# Substitutions in a minibinder against Rpo4

The binder covers an exposed N-terminal strand and a neighbouring, largely hydrophobic helical surface of DNA-directed RNA polymerase subunit Rpo4 from Candidatus Bathyarchaeota archaeon. All structures and outcomes here are model predictions, not experimental results.

Target: MGIKKISETDITVSEALEILLKQEDLKQYQKLVLEYLKEVSKLPADKAKKLVEELMKETGLSRKEAVILVNILPRSKHEIMAILSGGRDKEFLTLEKAEKIKSIIDKYV

Starting binder: GKKKQEIRYVKIENFFKFKNKKGYPIATVLEYEVDDDVSDKEIEDFEDKLFEKYKKEFLKLLKQ

Predicted structure:
């Protein structure tokens, strides 16, 4: 009643890093996460955000799927297949789709 | 609908890591609204509880 969650949004590690770097006062947990984000961020936040948007629009990936792909930046269609497999989207995921995903990612690396 | 006079908006940026079948991390931003009668101490206690929950999950993910 007094405190209510209004949203929960998946974002890239690059966007998360940008958010934490802009804050003046970090809690202890956030300092641990900041060090991790520095290690794993591979793209500027603006580029990571644009890549997520392009993946979703051009390939039909969910936001969660696109964010995971951008966080990893896989370089082969087989790695892309491995990352996305194991969900209920197996019939969605073809080699042709994985090739298209790879070609889009390649534009940002 | 009910009238609300004031709602304070609190953004809690919990970078909760979701583990898919391969252990790939994902960052998540959480946003909360807070009624005007909730004290700063109550907000702090709430944030501390979230911190401990997500810290445990984050550290668990790193050990894999």
């Amino acid at each position: 009643m007094g405190i209510k969650k209004i949203s929960e949004t998946d974002i890239t590690v690059s966007e998360a890093l940008e958010i934490l770097l802009k804050q003046e006062d970090l809690k202890q947990y956030q300092k641990l996460v900041l060090e991790y984000l520095k290690e794993v961020s591979k793209l500027p936040a603006d580029k990571a955000k644009k890549l997520v948007e392009e993946l979703m629009k051009e390939t039909g990936l969910s936001r969660k799927e696109a964010v995971i792909l951008v966080n990893i930046l896989p370089r082969s269609k087989h790695e892309i297949m491995a990352i996305l497999s194991g969900g209920r989207d197996k019939e969605f995921l073809t080699l042709e789709k994985a090739e298209k995903i790879k070609s889009i990612i390649d534009k940002y690396v | 609908g009910k009238k609300k006079q004031e709602i304070r908006y609190v953004k809690i940026e919990n970078f909760f890591k979701f583990k898919n079948k391969k252990g790939y991390p994902i960052a998540t931003v959480l946003e909360y609204e807070v009624d005007d009668d909730v004290s700063d101490k109550e907000i702090e206690d709430f944030e501390d509880k979230l911190f401990e929950k997500y810290k445990k999950e984050f550290l668990k993910l790193l050990k894999q």

The 64-residue binder pairs its second strand with the target's strand, while its first strand and helix lie against the target's helices. Residues belong to the binder unless labelled as the target's. Each mutant is made from and compared with the template, the best design so far.

## 1. F15K and V29N

With F15K and V29N in place, the binder is predicted to roughly match the template. K15 gives up phenylalanine's packing against target A16, I19 and L20, while N29 keeps the backbone pairing with target T9. The pose shifts, bringing V10 onto target A16 and I19, which may compensate. Neither substitution is kept.

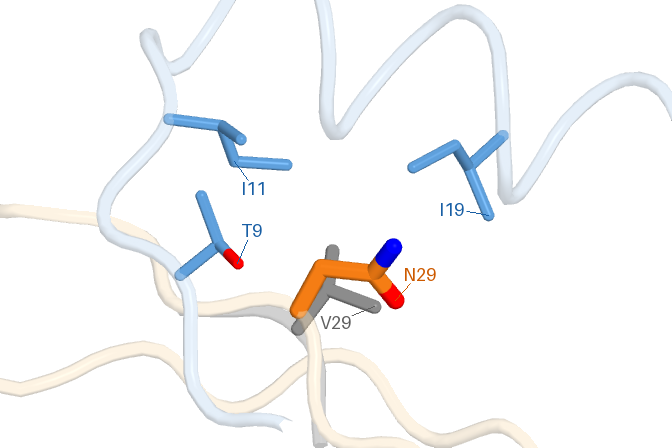
V29N, with the old side chain gray, the new one orange, and target T9, I11 and I19 blue. These views use one predicted model apiece and draw its polar contacts as dashes; a bond that most other predictions lack is treated as absent in the text.

## 2. F15I and K17I

Swap in F15I and K17I, and predicted binding ends up much like the template's. I15 still covers target A16, I19 and L20 but loses a backbone hydrogen bond to target Y29. Loop residue I17 adds hydrophobic contact with target V33 and L37, possibly offsetting that loss. The template stands.

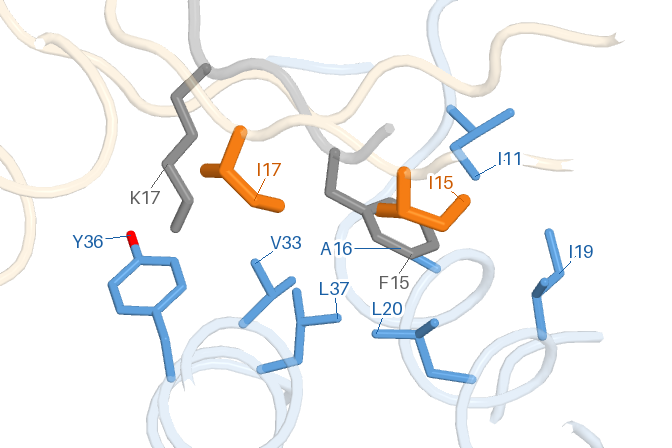
F15I and K17I beside target A16, I19, L20, V33, Y36 and L37.

## 3. Y54A and L62M

The binder bearing Y54A and L62M is expected to engage the target about as tightly as the template does. On the helix, A54 settles against target Y29 as F58 loses that contact, and M62 meets target Y36 as leucine did. The exchange appears even, and neither substitution is retained.

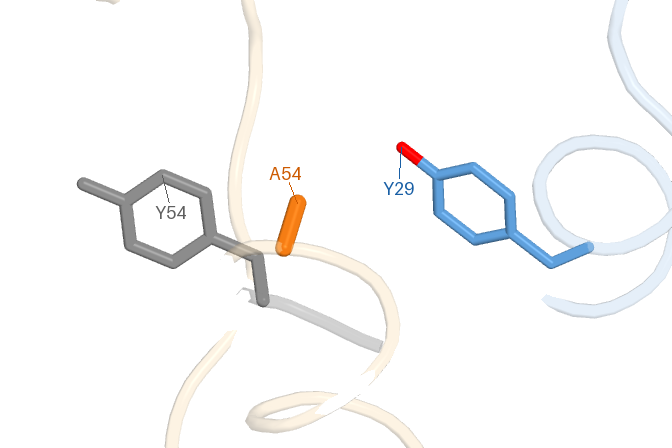
Y54A beside target Y29.

## 4. E6Y and V29F

E6Y with V29F is predicted to improve binding. On the first strand, Y6 rests against target I6, whereas glutamate had no stable partner. On the second, F29 keeps its contacts with target T9 and I11 and reaches target I19. The pose shifts much as in mutant 1, so added hydrophobic burial is a likelier cause than the movement alone. This mutant becomes the template.

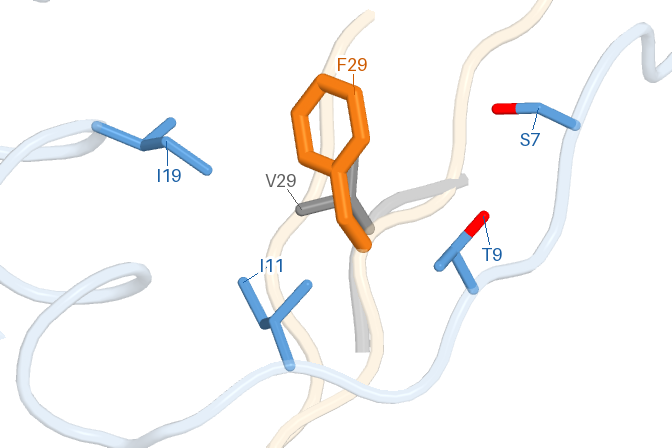
V29F with target S7, T9, I11 and I19.

## 5. F18K and F51D

Given F18K and F51D, affinity is expected to increase. Loop residue 18 leaves target A82 and I83, while D51 on the helix stays against target Y29. Elsewhere, E44 forms a salt bridge with target K27, and Y9 and V10 engage target Q30. These gains may outweigh the lost aromatic packing. Both substitutions carry forward.

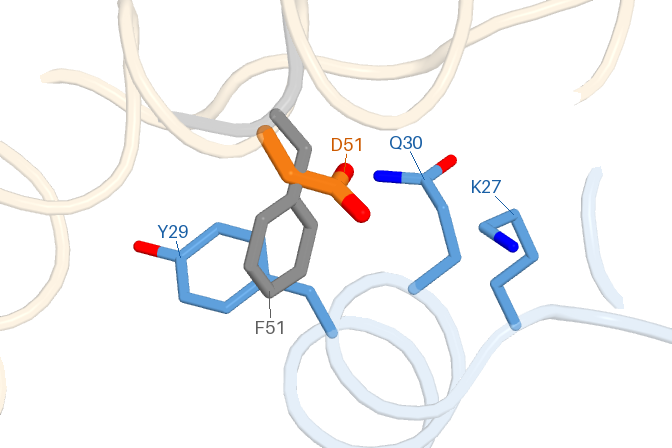
F51D near target K27, Y29 and Q30.

## 6. Y9I and E13F

For Y9I and E13F, the model expects binding to fall. On the first strand, I9 touches target Y29 as well as Q30, while F13, replacing an unengaged glutamate, only grazes target D10 and K64. The contacts do not explain the decline. Both substitutions are dropped.

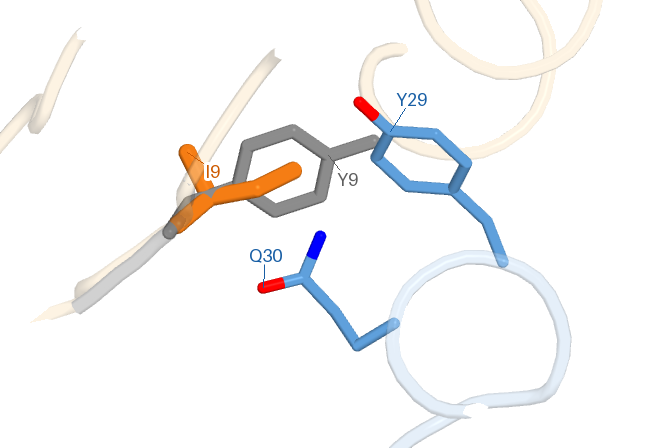
Y9I beside target Y29 and Q30.

## 7. Y9W and I26A

With Y9W and I26A in place, the binder about equals the template in predicted affinity. W9 keeps an aromatic ring against target Q30. On the second strand, the small A26 loses isoleucine's packing with target D10, K64 and V67, but F16 gains target K64 and E65, perhaps compensating. The template is unchanged.

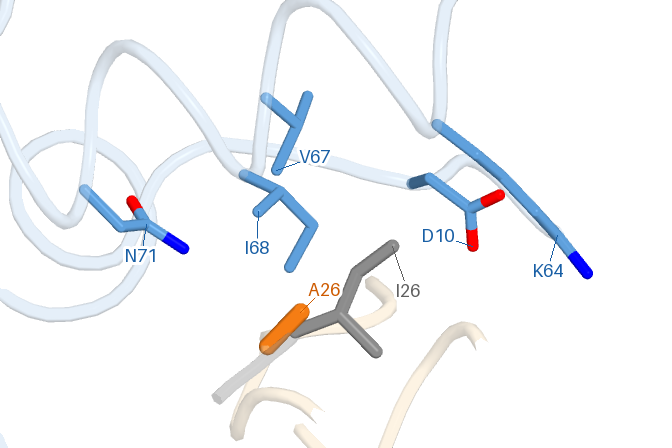
I26A with target D10, K64, V67, I68 and N71.

## 8. I12V and E33D

Swap in I12V and E33D, and modelled binding stays near the template's. Position 12 trades target V33 for target Y36, and D33 preserves the backbone pairing with target K4. Both substitutions conserve side-chain chemistry, which may explain the tolerance. Neither is kept.

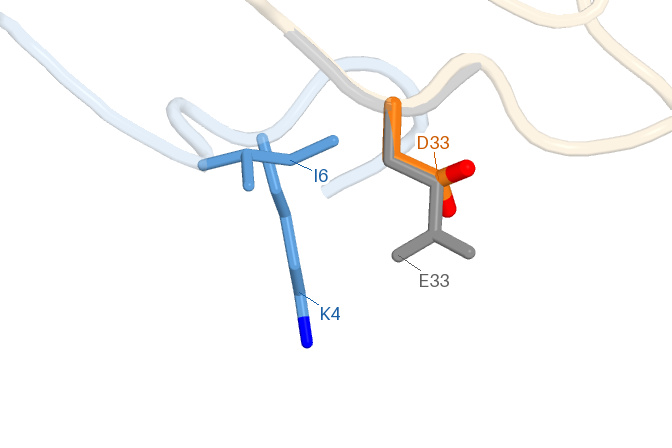
E33D beside target K4 and I6.

## 9. F15K, F29I and D51G

The binder bearing F15K, F29I and D51G is predicted to engage the target more tightly than the template does. I29, whose branched side chain suits a strand, adds packing against target T9 while retaining target I11 and I19. K15 keeps target K64 but loses target I68, and G51 nearly releases target Y29. Meanwhile, I12 gains a backbone hydrogen bond to target Y29, and F16 reaches target K64 and E65. No single substitution can be credited, and all three enter the template.

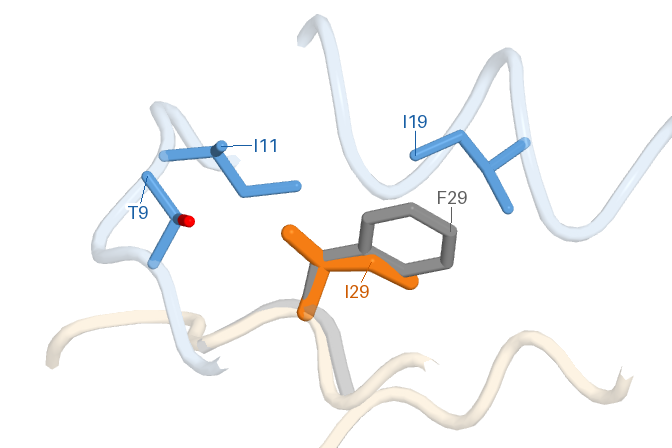
F29I against target T9, I11 and I19.

## 10. I12L and Y54F

I12L with Y54F is predicted to impair binding. L12 retains contact with target Y29, V33 and Y36, and F54 still meets target Y29. However, K15, K55 and L62 lose target K64, Y29 and Y36, respectively, suggesting that conservative changes can disturb packing elsewhere. The template stays.

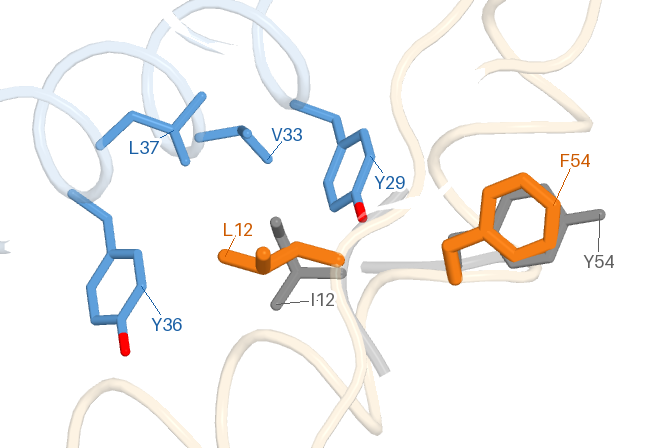
I12L and Y54F with target Y29, V33, Y36 and L37.

## 11. I12S and I29R

With I12S and I29R, affinity is expected to decrease sharply. The small, polar S12 leaves target Y29, V33 and Y36. R29 keeps its backbone pairing but loses target I19 and brings a charge beside hydrophobic target I11. Either change could undermine the nonpolar interface, and both are discarded.

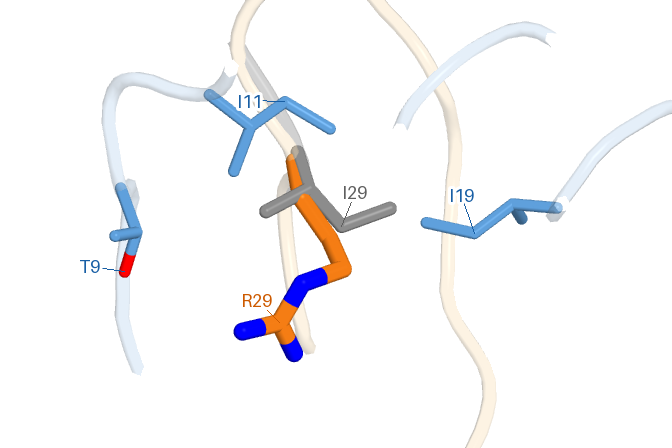
I29R beside target T9, I11 and I19.

## 12. I29W and Y32R

For I29W and Y32R, the model expects binding to fall steeply. W29 retains target I11 and I19 but loses side-chain packing with target T9. R32 lies along target I3, K4 and K5, as tyrosine did. Tryptophan may be too bulky, or the target's lysines may repel arginine. Neither is adopted.

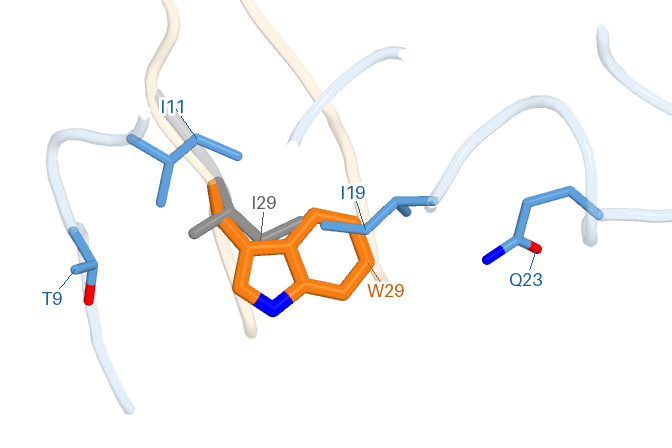
I29W with target T9, I11, I19 and Q23.

## 13. Y9R and E44D

With Y9R and E44D in place, the binder is predicted to underperform the template by a wide margin. R9 keeps target Q30 but loses target Y29, and the shorter D44 no longer forms the salt bridge to target K27. Either loss could be responsible. The template is retained.

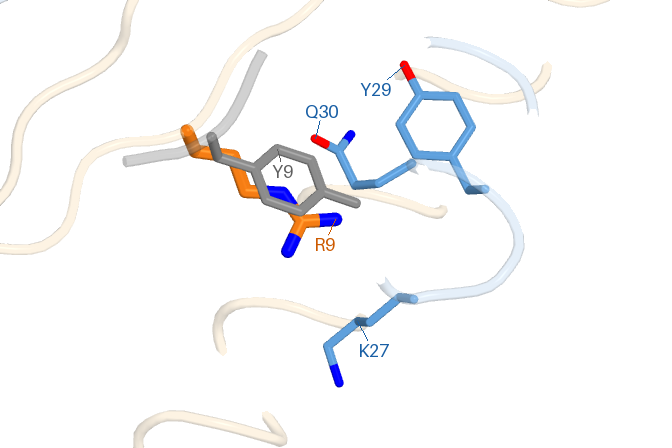
Y9R near target K27, Y29 and Q30.

## 14. Y9D and E42R

Swap in Y9D and E42R, and predicted binding ends up far weaker. D9 replaces packing against target Y29 and Q30 with hydrogen bonds, while neighbouring R8 and V10 lose backbone hydrogen bonds. Helix position 42 only skims the target's N-terminus before and after, so the missing ring seems the likelier cause. Both substitutions are dropped.

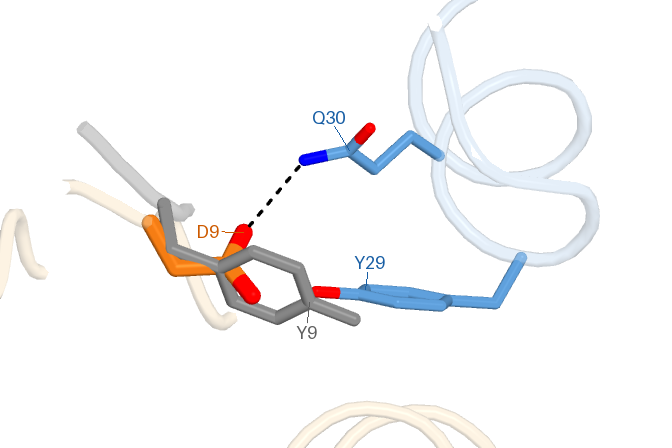
Y9D beside target Y29 and Q30.

## 15. I29R, E47S and D48K

The binder bearing I29R, E47S and D48K is expected to engage the target far less tightly than the template does. It cannot be placed reliably, so its contacts are unknown. In the template, I29 meets target T9, I11 and I19, D48 pairs with target K27, and E47 has no stable partner. Charge burial at 29 and charge reversal at 48 are plausible causes. The template stands.

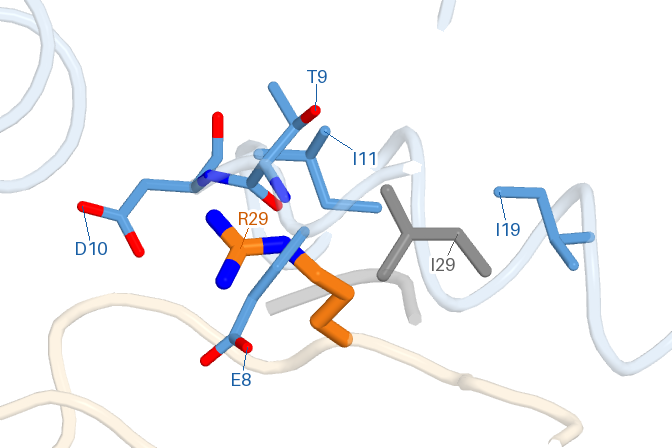
I29R laid onto the template's pose, with target E8, T9, D10, I11 and I19.

## 16. V10I and F16N

V10I with F16N is predicted to impair binding severely. On the first strand, the larger I10 adds target I19 and V33. In the loop, N16 forfeits phenylalanine's contacts with target K64, E65, I68, G86 and G87. Uncovering that patch may outweigh the added packing, although the substitutions are not separated. Neither is kept.

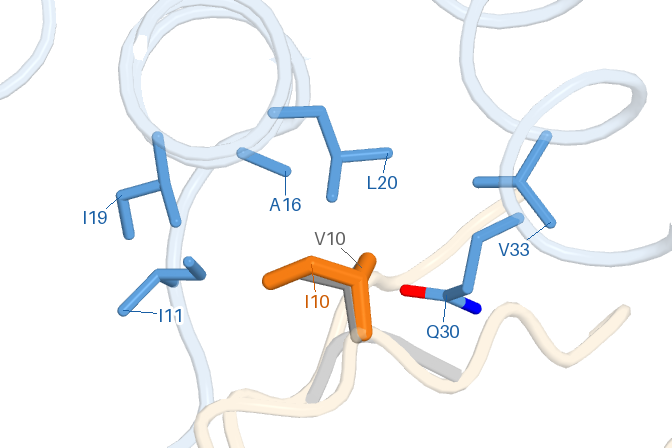
V10I among target I11, A16, I19, L20, Q30 and V33.

## The best design and what the target favors

Mutant 9 is the best design, with predicted binding far better than the starting binder's. Its net substitutions are E6Y, F15K, F18K, V29I and F51G.

Final binder: GKKKQYIRYVKIENKFKKKNKKGYPIATILEYEVDDDVSDKEIEDFEDKLGEKYKKEFLKLLKQ

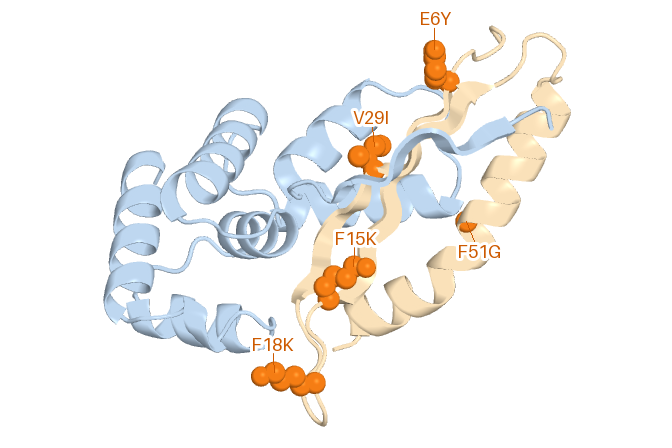
The final complex, with the target pale blue, the binder pale orange and side chains that differ from the start as orange spheres.

The predictions favor a binder strand, here A27 to D35, that pairs its backbone with target G2 to I11. Isoleucine at 29 suits the patch formed by target T9, I11 and I19, and Y32 covers target I3 to K5. Against the target's helices, the favored pattern is an aromatic residue at 9 beside target Y29 and Q30, valine at 10, isoleucine or valine at 12, and phenylalanine at 16 near target K64 and I68. Y24 and F58 add aromatic packing but remain untested, while acidic E44 and D48 pair with target K27. Positions 15, 18 and 51 appear not to need their original rings.

The predictions disfavor arginine or tryptophan at 29, nonaromatic residues and especially charges at 9, small polar residues at 12 or 16, a shorter acid at 44, and positive charges at 32 or 48 beside target lysines. Because every mutant combines substitutions, each of these preferences is an inference.